Side-chain replacements in a minibinder against a thiamine-binding protein domain

The starting design is a 76-residue minibinder that lays its second and third helices across a helix and a neighbouring strand of its target, a thiamine-binding protein domain-containing protein from the TACK group. All structures and binding effects described here are computed, not measured in a laboratory.

Target sequence: MAKMVVSLSVTPLGTGSTSLSKHVKKVTDIIRESGLRYRTGAGFTDIELDSYRQLADLLDKIEKTLVDMGVQRISYVVKIDRRIDKELFIEEKIARAEGI

Starting design: NMNMELYFKQIRELFAALRKNPRSSIVRQATAGKINEAILYGLRLLALGGDEKEVDSFLEFAFDGQAEYFEIVRNA

In silico complex, binder last:
Amino acid sequence: MAKMVVSLSVTPLGTGSTSLSKHVKKVTDIIRESGLRYRTGAGFTDIELDSYRQLADLLDKIEKTLVDMGVQRISYVVKIDRRIDKELFIEEKIARAEGI
Amino acid sequence: NMNMELYFKQIRELFAALRKNPRSSIVRQATAGKINEAILYGLRLLALGGDEKEVDSFLEFAFDGQAEYFEIVRNA
Repeated sequence: MAKMVVSLSVTPLGTGSTSLSKHVKKVTDIIRESGLRYRTGAGFTDIELDSYRQLADLLDKIEKTLVDMGVQRISYVVKIDRRIDKELFIEEKIARAEGI
Repeated sequence: NMNMELYFKQIRELFAALRKNPRSSIVRQATAGKINEAILYGLRLLALGGDEKEVDSFLEFAFDGQAEYFEIVRNA
């Protein structure tokens, strides 16, 4: 499979607090420690992945970590951008969208 | 896989409804939600050691559905 770009939003629910900063930081740390190339945006994190298996393993680790922190409900949004004919990279997508 | 078959059927039915009523907030939300559920289900199967060939094929279906959803919504 050619490299793809995944946009991921992970939202812990029902924590009893309107502040989720420690959970968001932990999720970001997991992504950073994975060694995958990523870019954190305001609402989504873009990640370069080579397979659905890599994505599945990443989400499994995120969920286990949030559950260990006491989170009982998690909302995920996953957008996959994949071309069959070529690899996709975060910076190339941004450049194309900006007309550079 | 019987759950994969159910996702195939439900998503096709929701797209039929979406094409009839592409501006409906309820139909949009139901369609997008079911596609997202299918993606998460396939990813869970991979994490649990499911058959990668079958699950990857299912995830390609869900990905194609996600792209089609945004195309319909964008053109409505």

Along the target helix, binder L43, L46, A47 and L59 cover a patch formed by target Y52, L55, A56 and D60. Binder R44 pairs with target D60 and E63, binder E52 with target R53, and binder E60 with target R82. Along the strand, binder N36 and Q66 hydrogen-bond to the target backbone, while binder I39, L40, F63 and F70 rest on the stretch from target Y76 to R82. Each candidate is made from, and compared with, the best design so far, called the template.

Problem: Is binder L59D likely to hurt the interaction with the target?

Solution: Yes, it is predicted to hurt it badly. The leucine lies against target Y52, and with aspartate the model finds no reliable binding arrangement. A short, charged side chain is probably a poor substitute for a hydrophobic one beside this ring.

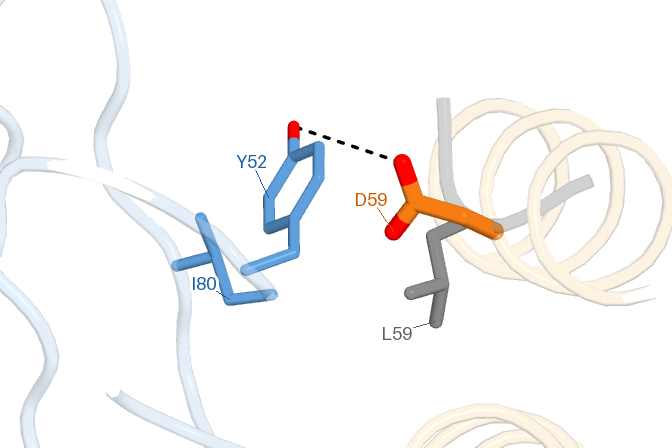
Binder L59D near target Y52 and I80, with the old side chain gray, the new one orange and target residues blue. In every panel, a dashed line is a polar contact in that particular model; some don't hold up in repeat predictions, and the text doesn't count them.

Problem: Briefly, what does binder L43M do to binding?

Solution: It severely impairs predicted binding. Leucine sits on target L55 and A56, whereas the methionine candidate cannot be placed with confidence. Both residues are hydrophobic, which suggests that leucine's branched shape matters here.

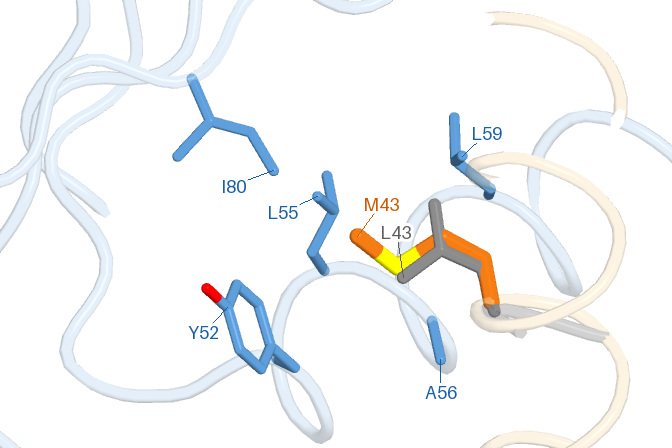
Binder L43M laid onto the template's pose, with target Y52, L55, A56, L59 and I80.

Problem: Does binder E60D show enhanced affinity over the template?

Solution: Yes, predicted affinity is enhanced, and this candidate becomes the template. Aspartate keeps glutamate's hydrogen bond and packing with target Y52 and its salt bridge to target R82. Binder F63 shifts from target R82 onto Y52 and V78, while binder E52 loses its bridge to target R53. The shorter acid may let the third helix settle more snugly.

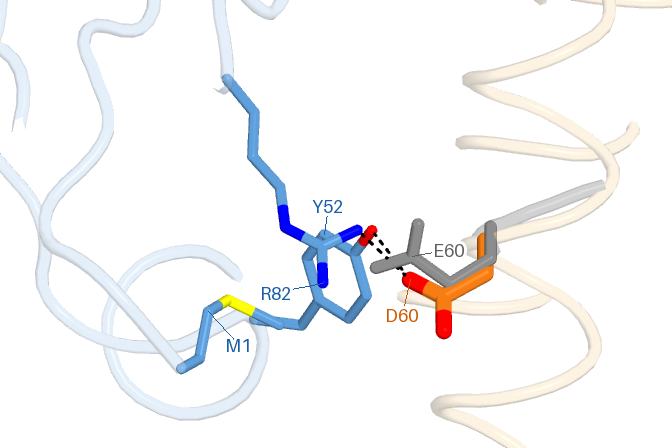
Binder E60D with target M1, Y52 and R82.

Problem: Should binder L43A be considered a gain-of-binding replacement?

Solution: No, it loses heavily in predicted binding. No dependable complex emerges without the leucine that covers target L55 and A56. Alanine is probably too small, and together with methionine it points to a need for a particular size and shape.

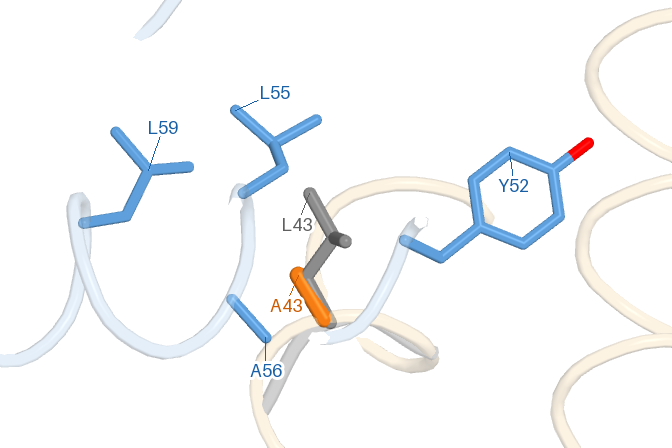
Binder L43A laid onto the template's pose, with target Y52, L55, A56 and L59.

Problem: Is binder L46K a gain or a loss for binding?

Solution: The prediction is a large loss. Leucine contacts target Y52, R53 and A56, and its backbone hydrogen-bonds to R53, but lysine leaves the binder's placement uncertain. Trading hydrophobic surface for a positive charge beside the target's arginine is a plausible cause.

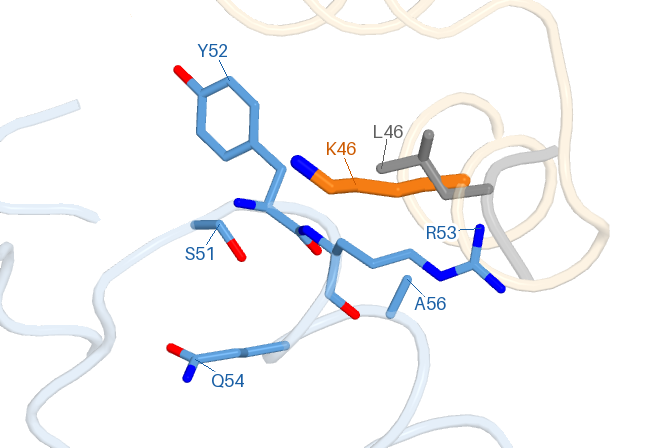
Binder L46K laid onto the template's pose, with target Y52, R53 and A56 among the residues drawn.

Problem: Should I expect binder G50A to leave binding intact, or change it?

Solution: Expect it to stay intact, so the template is unchanged. Neither residue at this loop position holds a lasting contact with the target. Elsewhere, binder E52 regains its bridge to target R53 and binder D60 stops packing against target Y52, with no clear net effect.

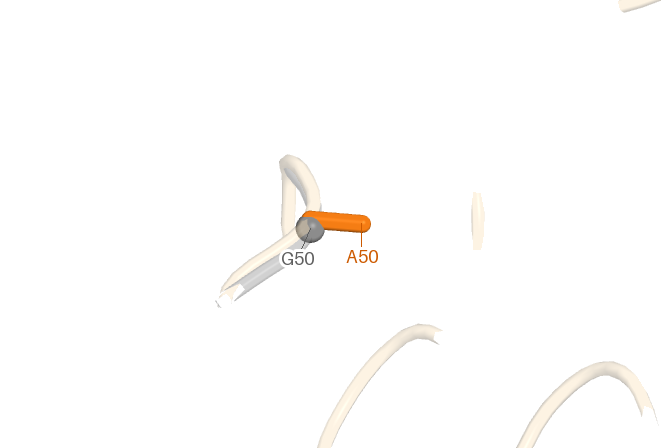
Binder G50A, with no target residue near enough to draw.

Problem: Is binder D56G likely to weaken the interaction?

Solution: No, the modelled interaction stays about the same, and the template keeps aspartate. Glycine only grazes target Y52, where aspartate leans on it, and the bridge from binder E52 to target R53 returns. The aspartate's contact appears dispensable.

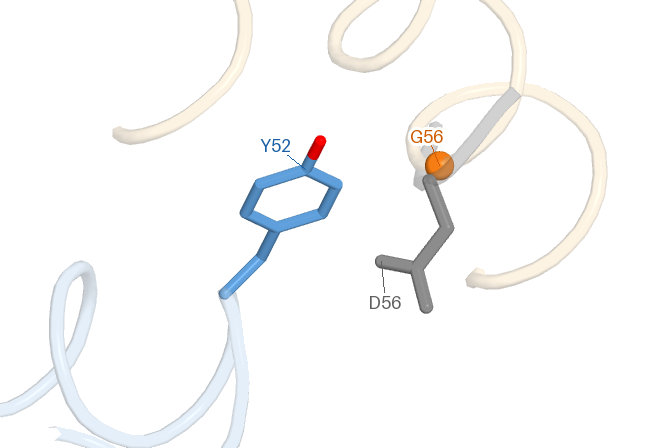
Binder D56G beside target Y52.

Problem: In short, how does binder G49E affect binding?

Solution: It has no clear predicted effect and is not carried forward. The loop glycine brushes target R53, but glutamate forms no stable contact despite its complementary charge. It is binder E52 that pairs with the arginine in this candidate.

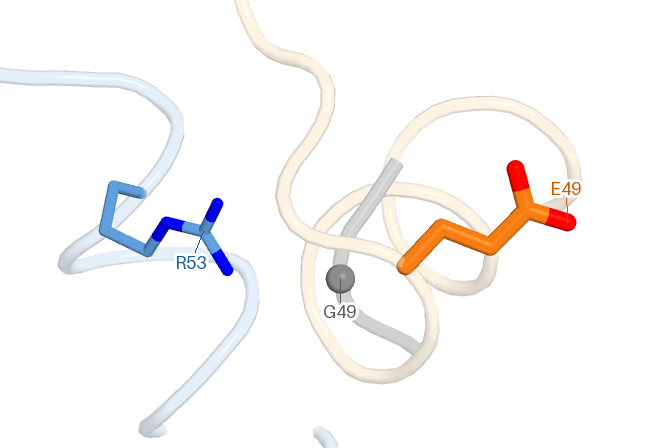
Binder G49E with target R53.

Problem: Does binder D56M raise affinity over the template?

Solution: No, computed affinity is diminished. Methionine lies against target Y52 as aspartate does. Binder E52 recovers its bridge to target R53, but binder F63 loses touch with target V78. That loss may contribute, though the contacts at position 56 do not explain the result.

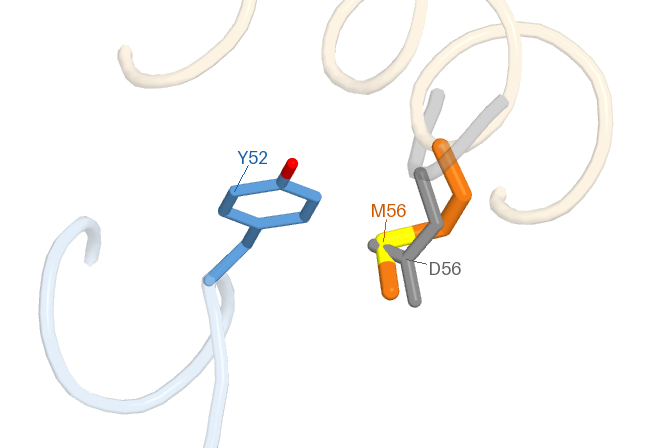
Binder D56M beside target Y52.

Problem: Does binder E52L count as a gain-of-binding replacement?

Solution: No, predicted binding falls sharply. The glutamate makes only glancing contact with target R53 in the template, yet leucine yields no trustworthy complex. So faint a contact hardly accounts for the drop, although the salt bridge seen in several related candidates suggests that a negative charge is useful here.

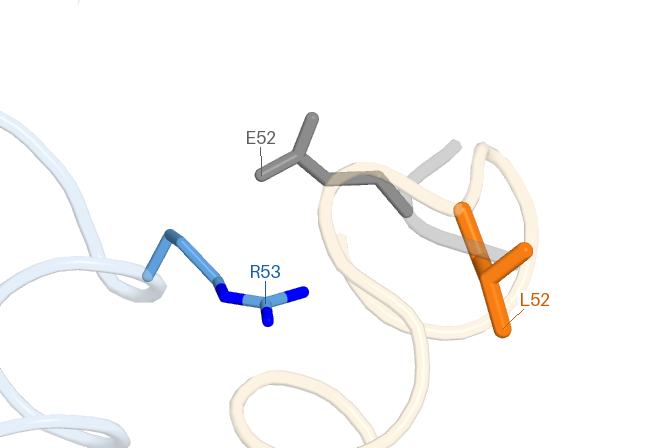
Binder E52L laid onto the template's pose, with target R53.

Problem: Would you call binder F63V a gain or a loss?

Solution: It is a large predicted gain, and the template now carries E60D/F63V. Phenylalanine contacts target Y52, V78 and I80, while valine contacts target Y52, I80 and R82. Binder L43 also reaches target Y52, and binder D64 gains a salt bridge to target R82. The smaller hydrophobic residue seems to let its neighbours close in.

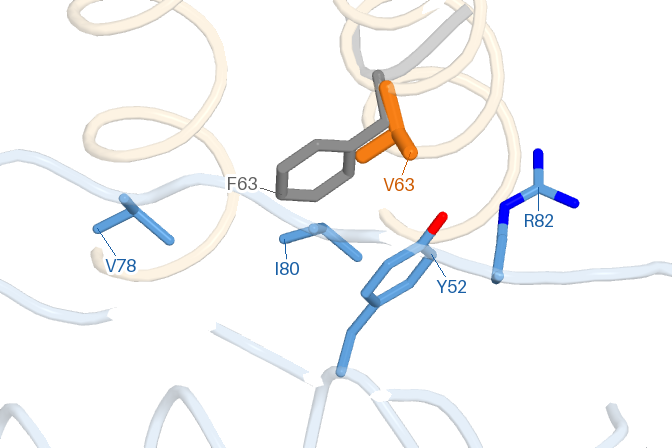
Binder F63V among target Y52, V78, I80 and R82.

Problem: On this template, should I expect binder G50A to preserve binding or alter it?

Solution: Binding is again expected to be preserved, and glycine stays. With either residue, the loop position has no persistent partner on the target. Binder D60 adds packing against target R82 without evident benefit.

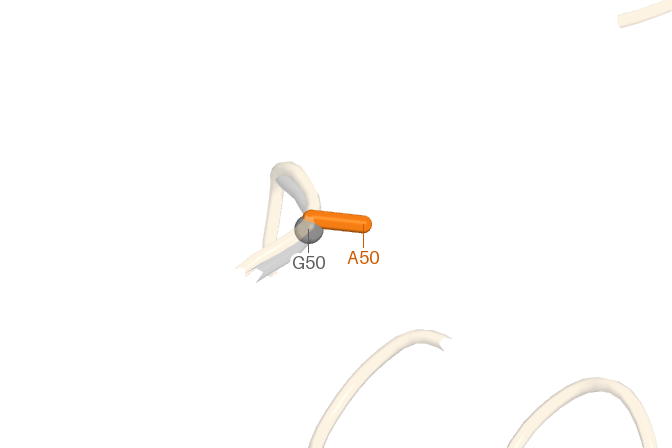
Binder G50A, with no target residue within drawing range.

Problem: Is binder D56I likely to harm the interaction?

Solution: No, the predicted interaction is about the same, and the template stands. Isoleucine takes over aspartate's contact with target Y52, and nothing else changes. Extra hydrophobic surface here appears to earn nothing.

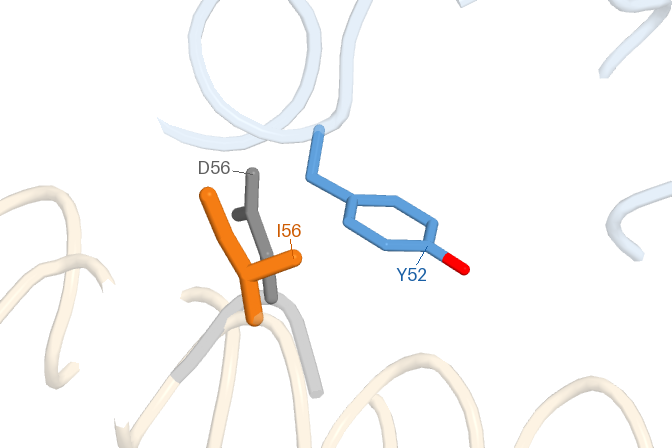
Binder D56I beside target Y52.

Problem: Briefly, what does binder D56N mean for binding?

Solution: It makes no real difference to computed binding and is not adopted. Asparagine, similar in size to aspartate but neutral, also rests on target Y52. The negative charge therefore seems unnecessary.

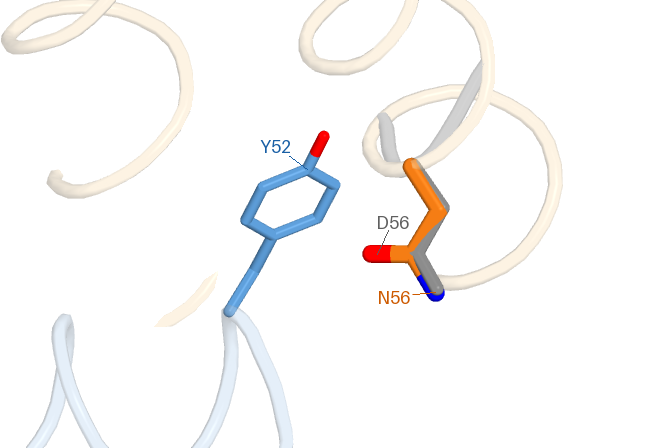
Binder D56N beside target Y52, with the old binder laid onto the new pose.

Problem: Does binder A47Y enhance affinity relative to the template?

Solution: No, predicted affinity is comparable, so the template stays as it is. Tyrosine retains alanine's packing against target D60 and adds hydrogen bonds to target D60 and K64. Such bonds compete with water, which may be why they bring no net advantage.

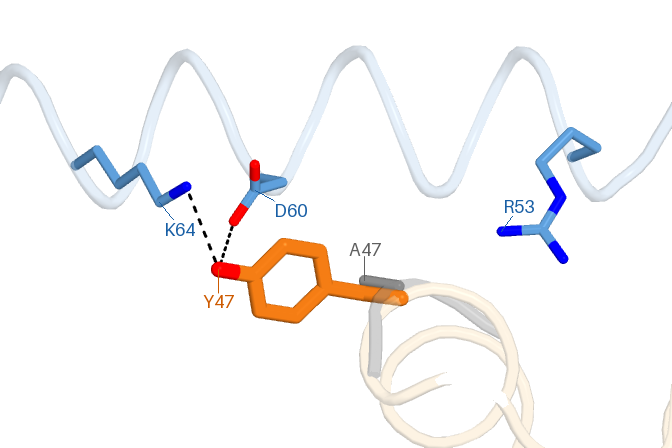
Binder A47Y with target R53, D60 and K64, the old binder laid onto the new pose.

Problem: Should binder Q66M be classed as a gain of binding?

Solution: No, it loses a great deal of modelled binding. Glutamine hydrogen-bonds to the backbone of target V78 and I80 and lies against target K79. Methionine lacks the amide and keeps no steady contact. Binder N36 also loses its bonds to the backbone of target Y76 and V78, and binder I39 leaves target V78, suggesting that glutamine anchors this whole side of the interface.

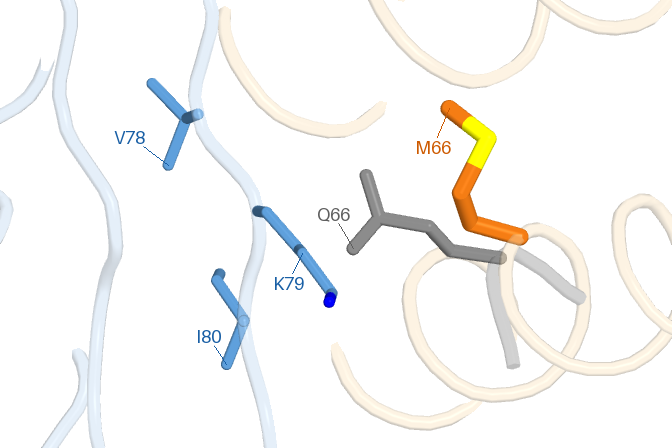
Binder Q66M with target V78, K79 and I80.

Problem: Is binder A47R a gain or a loss, in your view?

Solution: By prediction it is a wash, and it is not kept. Alanine touches only target D60, while arginine lies along target A56 and D60 and forms salt bridges with target D60 and E63. The binder's own D60 also packs against target R82. The cost of ordering and desolvating a long, charged side chain may cancel these additions.

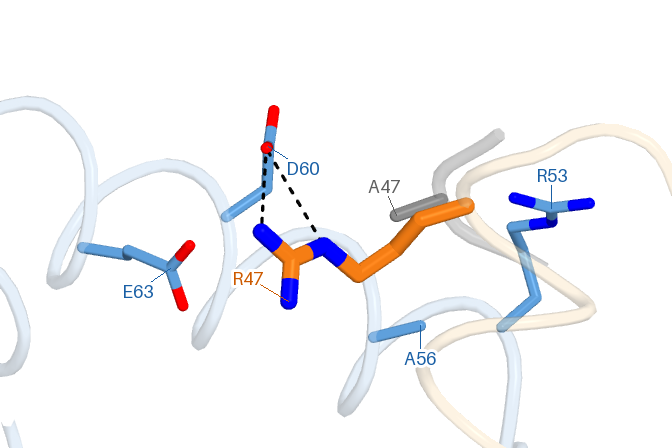
Binder A47R with target R53, A56, D60 and E63.

Problem: Should I expect binder Q66T to leave binding as it is, or change it?

Solution: Expect a change, much for the worse. With threonine, the model cannot settle on a convincing complex. Threonine can form hydrogen bonds, but it is probably too short to reach the backbone of target V78 and I80 as glutamine's amide does.

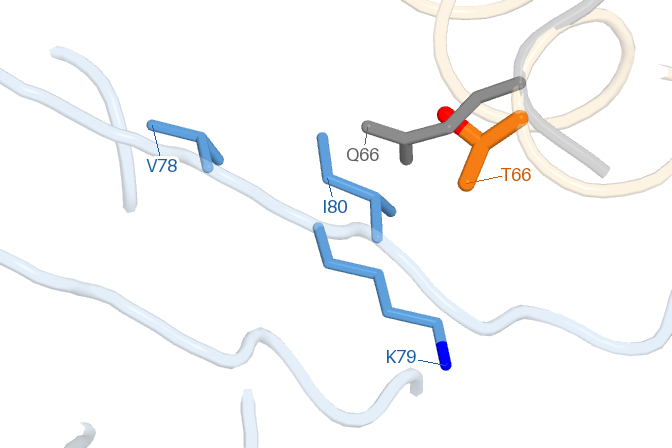
Binder Q66T laid onto the template's pose, with target V78, K79 and I80.

Problem: Is binder A47V likely to hurt the interaction?

Solution: No, it is predicted to help, and it joins the template. Valine keeps alanine's contact with target D60 and extends to target A56. Arginine reaches that residue too without benefit, so valine's advantage may lie in filling the space with a compact, nonpolar group.

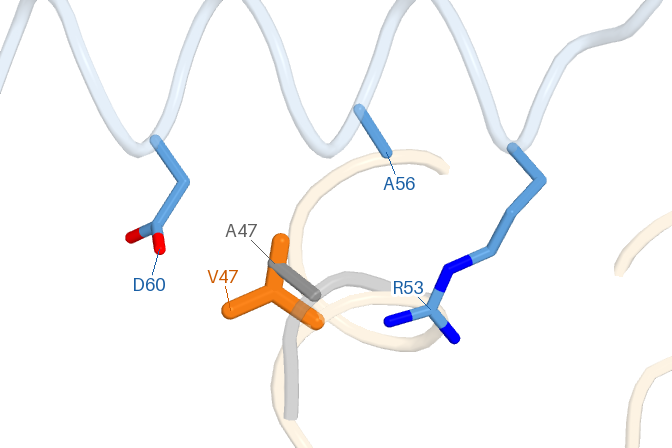
Binder A47V with target R53, A56 and D60.

The best design overall is A47V/E60D/F63V. It has a confidently modelled interface and is predicted to bind far better than the starting design.

Final sequence: NMNMELYFKQIRELFAALRKNPRSSIVRQATAGKINEAILYGLRLLVLGGDEKEVDSFLDFAVDGQAEYFEIVRNA

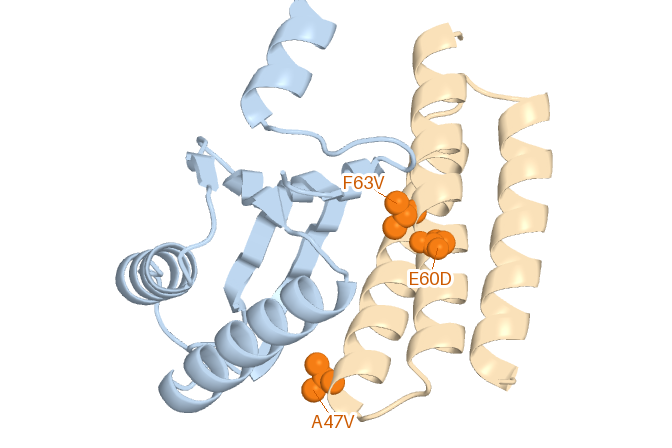
The whole final complex, with the target pale blue, the binder pale orange and the side chains of A47V/E60D/F63V as orange spheres.

Against this target, the predictions favor closely fitted hydrophobic residues around target Y52, L55 and A56. Keep leucine at binder positions 43, 46 and 59, avoiding alanine or even methionine at 43, lysine at 46 and aspartate at 59. Compact valine is preferred to phenylalanine at binder position 63 and to alanine at 47, where the extra polar contacts of tyrosine and arginine bring no predicted gain.

Along the target strand, the predictions favor an amide that reaches the backbone, as binder Q66 does, over methionine or threonine. Binder N36 makes similar bonds, with binder I39, L40 and F70 packing nearby, though these positions are not varied.

The favored design also matches charges, with binder D60 and D64 facing target R82, binder E52 facing target R53 and binder R44 facing target E63. The shorter acid is preferred at binder position 60, and leucine is to be avoided at 52. Binder loop positions 49 and 50 tolerate the replacements tried, as does position 56 apart from methionine, but none of these changes improves predicted binding.